Designing a minibinder against a Eubacteriales peptidase

The target is a peptidase from Eubacteriales, or possibly one domain of it: MQCHNRLGKGMRPMSAWQNVLLTDSGFFDPFDLKRPLAPIVERFAQMVGKPFSQARVLFVPAAACDEESRQLADILQWELEKLSFLPEHITAYELDGSLSDKEVLDFDVMFFTGGWCEHLLKLIKQTHFNELIQKFVFSNKVYVGVSAGSVIATPNIMGCFGGAESEETSSLGLIPAYIDCHCDLKPGLTAKRLPLPHILLHFNQALAVSSGGFQLLEDREARHTIDWTYPPRFGVEVFRPID

The starting design is a 64-residue minibinder: MKKKKTFTFKIKRKEKKSDFSPEKIGMRLIIFELFKAGYSVTKVTMQLSEDGKTLTLTFDVEEE

Modelled complex:
């Protein structure tokens, strides 16, 4: 796959940002879990650069701080196992300080689940884990985000909501763009005119970031019909679409 | 030939927090349970009651 950027023609990330994969829903079609999202999985394999059965994953479900979001995080771990990651090579980490910097830097993949963006960001900052994430990515290792895990990779989690950005909402800044997830469930939502590109991800999409640029990945074979009789309103949800 | 079925679930809506969408979470969890039961979901219909308190989720599925 050529490094082709579909994110606002001509936009390219800085070459220092490598191997960042920001997904809406992870690696399998959430409507048909027999079916991996092949373009996303293929790009992930290229980023990892070794067979999945030989790779070690630091699995961070810290965003999933309630029962329901935790159940979704468990599905994501199941997805990794279905891709042939060995369970003994997947280490769950709650950002509790139980792993040293050296131990964290020995993993191949850092994987952030969905859940609550503000909670995840608070934990990352309280533990200074943001600095370790930067070292990890600059070491040509792979960052994977799902939903909230993708949004925190932007410069500010409030950027796509049109509200006031603050130091509290300042996030990882791994990409010079804003991301909104689950946009297949938000009919009528359009990209906002912001200082940086605004990327709207659907369930079958991910943004791949590497030294060659941005690339929007899409599994065009993953098609499902969602019919609303009374569409949800985007009032407060427009500001906080990510779970 | 694959068998087609329809499953309907009713969820009482709770007042949302700004970061949470129970509709999205509930839908994803139900789809996963249907998958474990051997079904593939082909269509989801979401219908909100006129009083806004009940969400009806209808899943058209195929048995594998």
């Amino acid at each position: 796959m050529q490094c082709h950027n579909r994110l606002g023609k001509g936009m390219r990330p800085m070459s220092a940002w490598q191997n960042v994969l920001l997904t809406d829903s992870g690696f399998f079609d959430p409507f048909d879990l027999k079916r991996p999202l092949a373009p996303i999985v293929e790009r992930f394999a290229q980023m990892v650069g070794k067979p999945f059965s030989q790779a070690r994953v630091l699995f961070v479900p810290a965003a999933a701080c309630d029962e329901e979001s935790r159940q979704l995080a468990d599905i994501l771990q199941w997805e990794l196992e279905k891709l042939s990651f060995l369970p003994e090579h997947i280490t769950a980490y709650e950002l509790d300080g139980s792993l040293s910097d050296k131990e964290v830097l020995d993993f191949d993949v850092m994987f952030f689940t969905g859940g609550w963006c503000e909670h995840l960001l608070k934990l990352i900052k309280q533990t200074h884990f943001n600095e370790l994430i930067q070292k990890f990515v600059f070491s040509n290792k792979v960052y994977v985000g799902v939903s909230a895990g993708s949004v925190i990779a932007t410069p500010n989690i409030m950027g796509c909501f049109g509200g006031a950005e603050s130091e509290e909402t300042s996030s990882l800044g791994l990409i010079p763009a804003y991301i909104d997830c689950h946009c297949d469930l938000k009919p009528g939502l359009t990209a906002k005119r912001l200082p940086l590109p605004h990327i709207l991800l659907h369930f079958n999409q991910a943004l791949a970031v590497s030294s060659g640029g941005f690339q929007l990945l899409e599994d065009r074979e993953a098609r499902h019909t969602i019919d609303w009789t009374y569409p949800p309103r985007f009032g407060v949800e427009v500001f906080r679409p990510i779970d | 030939m694959k068998k087609k079925k329809t499953f309907t679930f009713k969820i009482k809506r709770k007042e949302k927090k700004s970061d949470f969408s129970p509709e999205k979470i509930g839908m994803r969890l139900i789809i996963f349970e249907l998958f474990k039961a051997g079904y593939s979901v082909t269509k989801v219909t979401m219908q909100l009651s006129e009083d806004g308190k009940t969400l009806t989720l209808t899943f058209d599925v195929e048995e594998e």

All structures and shifts in binding described here are computed, not measured.

The binder's helix rests I25, L29 and F32 against the target helix spanning E68 to I75, and M27, R28, I31 and F35 against the target loop spanning P30 to K34. Binder loop residues K17, D19 and F20 gather at the target's W116, while binder strand residues V44 and M46 pair with the target backbone from T225 to T229.

1. Problem: What do I31->K and F32->N do in the binder's helix? Solution: Predicted affinity falls, and the starting design stays. I31 originally touches the target's F31, and F32 its L33 and I75. The variant cannot be placed reliably, but polar side chains probably suit this hydrophobic patch poorly.

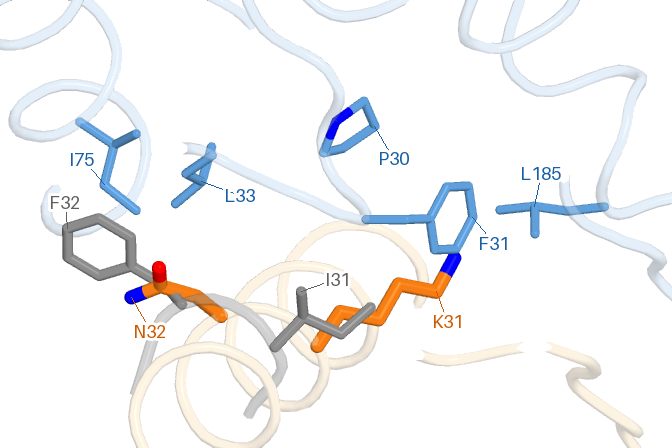
I31->K and F32->N, with old side chains gray, new ones orange, and target residues including F31, L33 and I75 blue. Only one of the repeated predictions is pictured each time, with dashes for its possible hydrogen bonds; only those that persist from model to model count as bonds in the text.

2. Problem: How do I31->R, M46->F and E64->D fare? Solution: They make a poorer predicted binder than the start. The original residues meet the target's F31, W228 and K34, respectively; their replacements' positions are uncertain. A charge at binder position 31 is again suspect, though not tested alone.

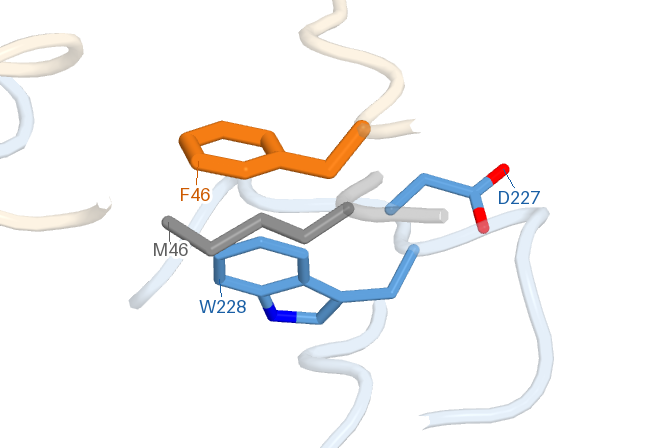
M46->F beside target D227 and W228.

3. Problem: What follows from F20->R in the loop and I25->K in the helix? Solution: The pair is predicted to be tolerated, with no clear gain, so the start stays. Position 20 moves from the target's W116 to its F161. K25 still touches target L72, and exchanges packing against E68 for a salt bridge to D66 and a hydrogen bond to S69. Gains and losses may cancel as the binder shifts.

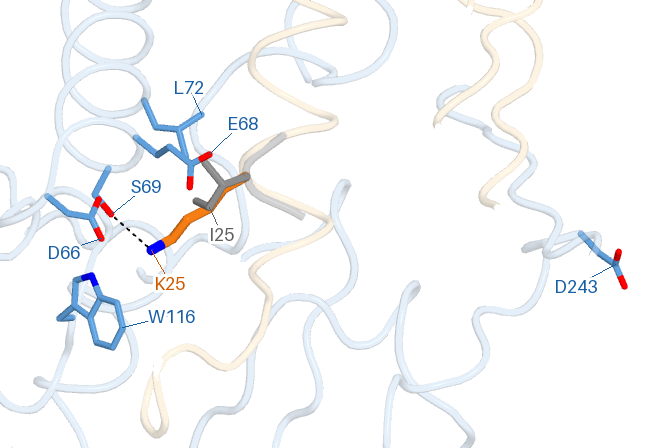
I25->K among target D66, E68, S69 and L72.

4. Problem: What happens with K24->E, S40->K and E64->L? Solution: The modelled interface improves greatly, making this the best design so far. In the helix, K24 sits near the target's similarly charged K186; E24 removes that likely repulsion and hydrogen-bonds to target H182. Strand position 40 trades a hydrogen bond with target K34 for a salt bridge with target D32, and terminal L64 replaces a salt bridge to that K34 with packing. The binder shifts, and its D19 gains a backbone hydrogen bond to target G115. No single change can claim the credit.

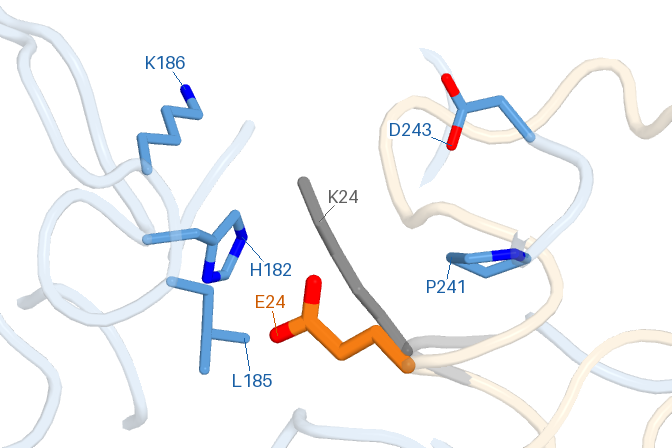
K24->E near target H182, L185 and K186.

5. Problem: Building on variant 4, what do E24->R and L48->W do? Solution: Computed binding goes down, and both are dropped. R24 loses the hydrogen bond to target H182, while strand residue W48 touches target Y230 as leucine does. Restoring positive charge at position 24 is a plausible cause.

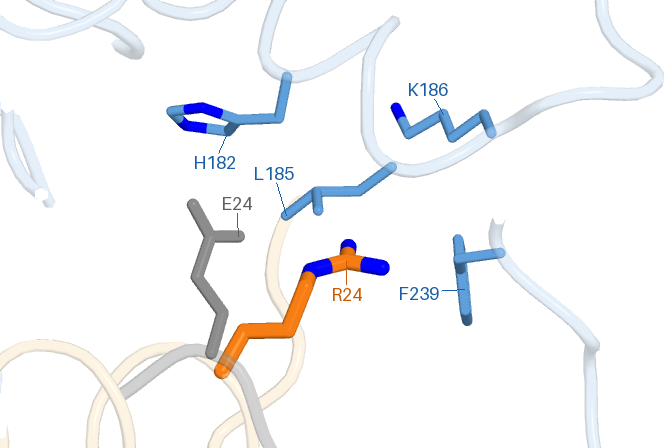
E24->R near target H182, L185 and K186.

6. Problem: How does the strand respond to M46->I and Q47->E? Solution: Predicted affinity rises sharply, and both are carried forward. Where M46 touches only the target's W228, I46 contacts its I226, W228 and Y230 and makes backbone hydrogen bonds with D227 and T229. Position 47 moves from target Y230 to T229, and binder E23 gains a hydrogen bond to that tyrosine. Isoleucine favors strand geometry, which may steady the pairing.

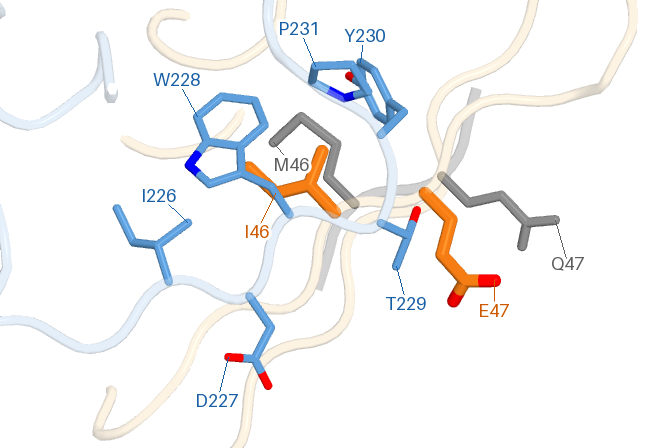
M46->I and Q47->E along target I226 to P231.

7. Problem: What comes of R28->W and K43->R? Solution: The modelled interface deteriorates severely against variant 6. R28 makes a salt bridge to the target's D24 and a hydrogen bond to its S25; tryptophan packs nearby but supplies neither. R43 preserves the salt bridge to target D227, so the helix change seems the likelier cause.

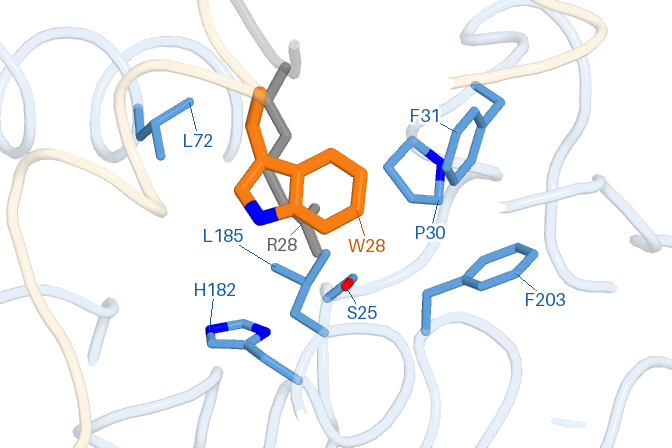
R28->W among target S25, P30, F31 and L72.

8. Problem: What is the effect of S18->F, F20->S and E47->L? Solution: This is a much poorer predicted binder than variant 6. F20 nestles among the target's L72, G114, G115, S147 and H182, a site that serine hardly reaches. F18 leaves target W116 for E118 and M158, while L47 adds contact with target Y230. Emptying the aromatic ring's site probably contributes.

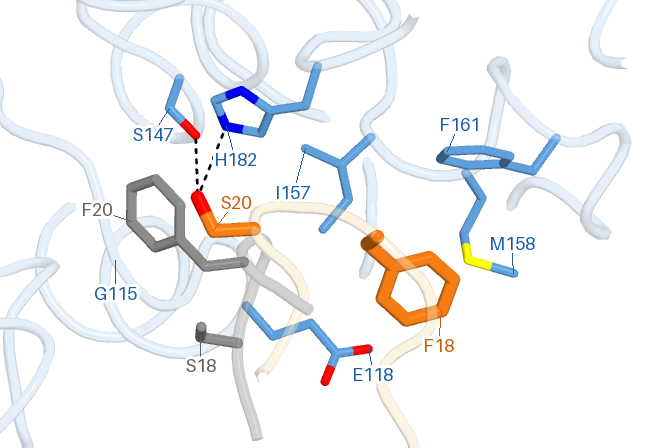
F20->S and S18->F with target G115, E118, S147 and M158.

9. Problem: What do K16->L and F20->Y do in the loop? Solution: Computed binding goes up, giving a new best design so far. L16 rests against target D66, whereas lysine has no stable partner. Y20 retains all the neighbors of phenylalanine. Added packing with a preserved ring may explain the gain, though the two changes cannot be separated.

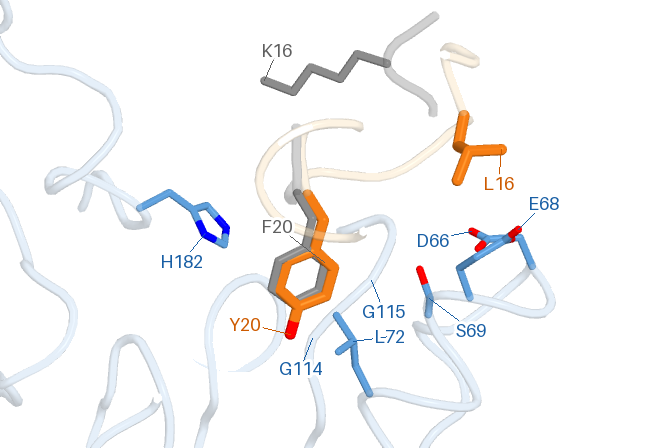
F20->Y and K16->L with target D66, L72, G115 and H182.

10. Problem: How do K43->Y and V44->R fare in the strand? Solution: Predicted affinity falls relative to variant 9. Y43 gives up the salt bridge to target D227 and touches V238. R44 meets target W228, but loses valine's contact with target F31 and its backbone bonds to T225 and D227. The strand pairing appears to loosen.

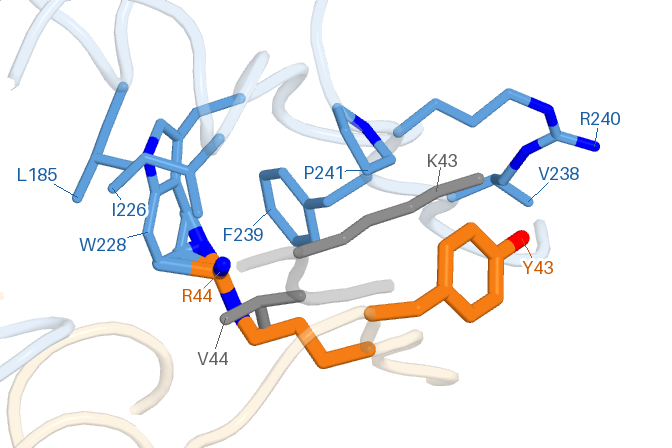
V44->R and K43->Y near target I226, W228 and V238.

11. Problem: What results from K17->F and V41->N? Solution: The pair is predicted to be very damaging, so variant 9 stays. Loop position 17 leaves target W116 for F161 as the binder shifts. Strand residue V41 holds target F31 through packing and a backbone hydrogen bond, whereas asparagine only grazes it. Either loss could matter.

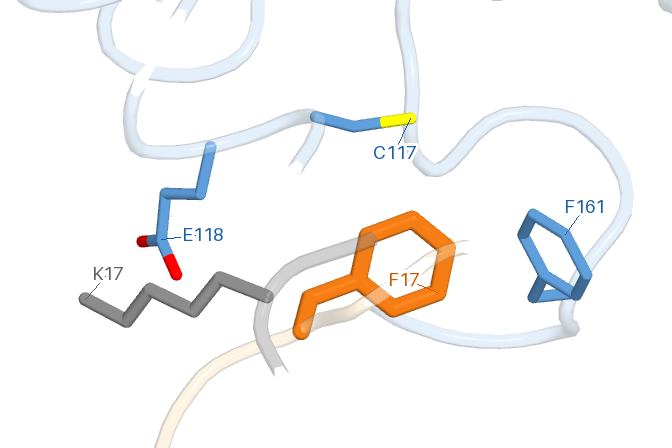
K17->F near target C117, E118 and F161, with the old binder overlaid on the new pose.

12. Problem: What about E23->Q, K43->F and E47->L? Solution: The modelled interface deteriorates, and none is kept. Helix position 23 loses its hydrogen bond to target Y230, position 43 its salt bridge to target D227, and position 47 its contact with target T229. All three now lie toward target residues G235 to R240, and binder V44 loses its backbone bonds, suggesting a displaced strand.

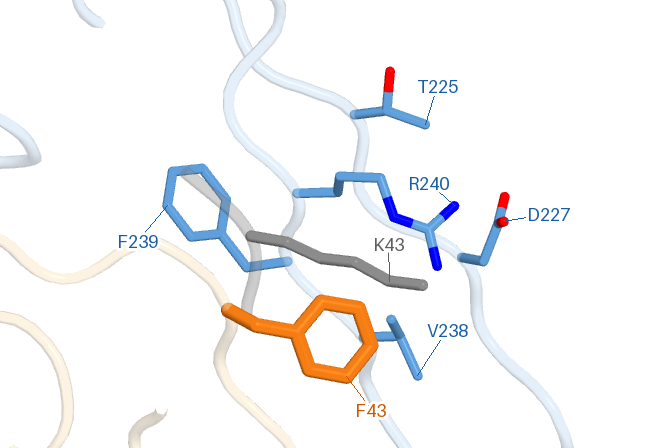
K43->F with target D227, V238 and R240.

13. Problem: Where do D19->V, I25->K and K43->T lead? Solution: They give a poorer predicted binder than variant 9. V19 keeps the backbone bond to target G115 and adds contact with A148, while K25 gains a salt bridge to target D66. T43, however, loses the bridge to target D227, which may outweigh those additions.

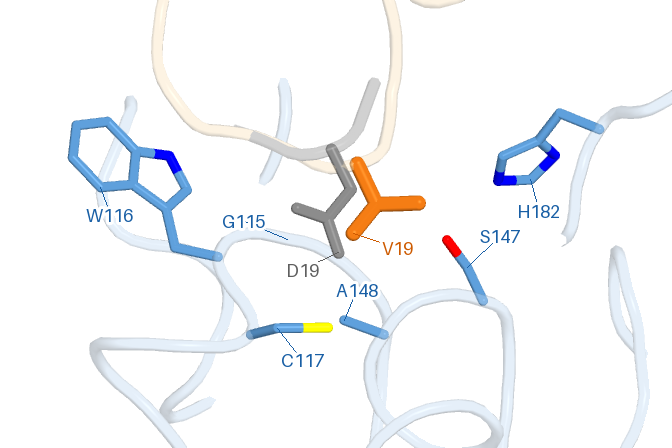
D19->V beside target G115, W116 and A148.

14. Problem: How does the helix take E23->Y and R28->V? Solution: Computed binding goes down steeply, and both are discarded. No dependable placement emerges, so the new contacts are unknown. Removing the side chains that bond to the target's Y230, D24 and S25 is a likely reason.

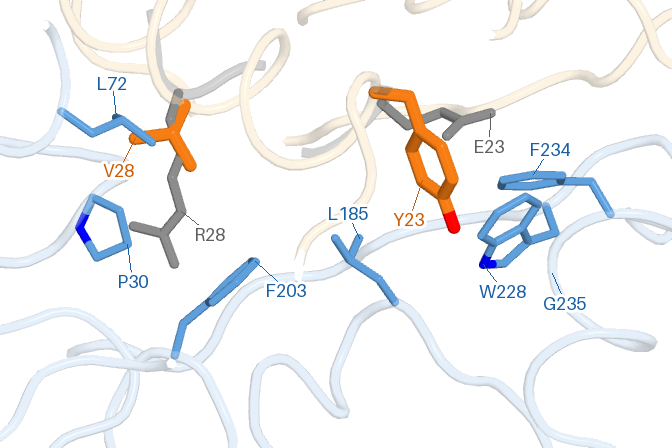
R28->V and E23->Y with target P30, L72, F203 and W228.

15. Problem: What do Y20->W and M27->P bring? Solution: Predicted affinity falls far below that of variant 9. W20 hydrogen-bonds to the target's G115 backbone but loses its L72, G114 and S147. P27 gives up methionine's contacts with target F31 and F203. Proline may distort the helix, and tryptophan may be too bulky.

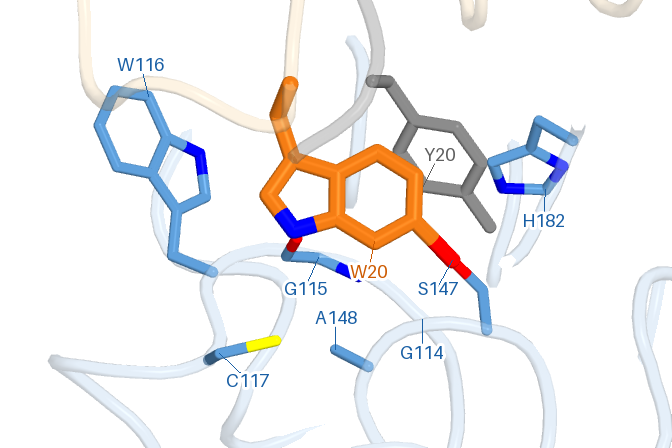
Y20->W among target G114, G115, S147 and H182.

The best design overall is variant 9, a far better predicted binder than the start, with a confidently modelled interface. It carries K16->L, F20->Y, K24->E, S40->K, M46->I, Q47->E and E64->L: MKKKKTFTFKIKRKELKSDYSPEEIGMRLIIFELFKAGYKVTKVTIELSEDGKTLTLTFDVEEL

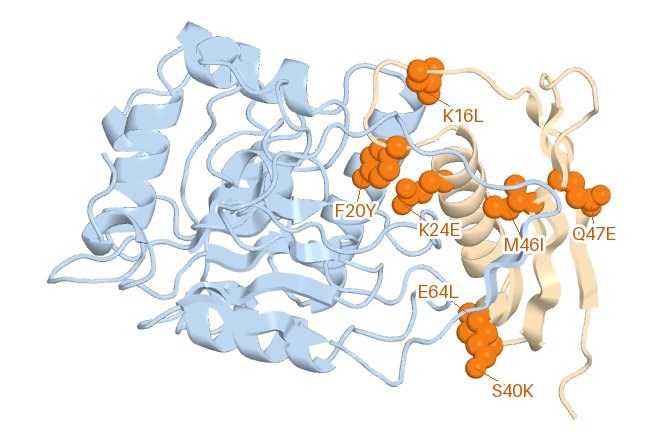
The final complex, with the target pale blue, the binder pale orange and changed side chains as orange spheres.

Against this target, the predictions favor a binder that engages through its loop, helix and strand, although each preference is inferred from changes made in groups. In the loop, they favor tyrosine or phenylalanine at position 20, beside target G115 and H182. In the helix, they favor glutamates at 23 and 24 for target Y230 and H182, arginine at 28 for target D24, and hydrophobic side chains at 27, 31 and 32. In the strand, they favor valine at 41 and 44 and isoleucine at 46 for packing and backbone pairing, with a positive charge at 43 facing target D227. They argue against positive charge at binder positions 24, 31 or 44, a small residue at 20, proline within the helix, and changes that pull the strand away from the target's backbone.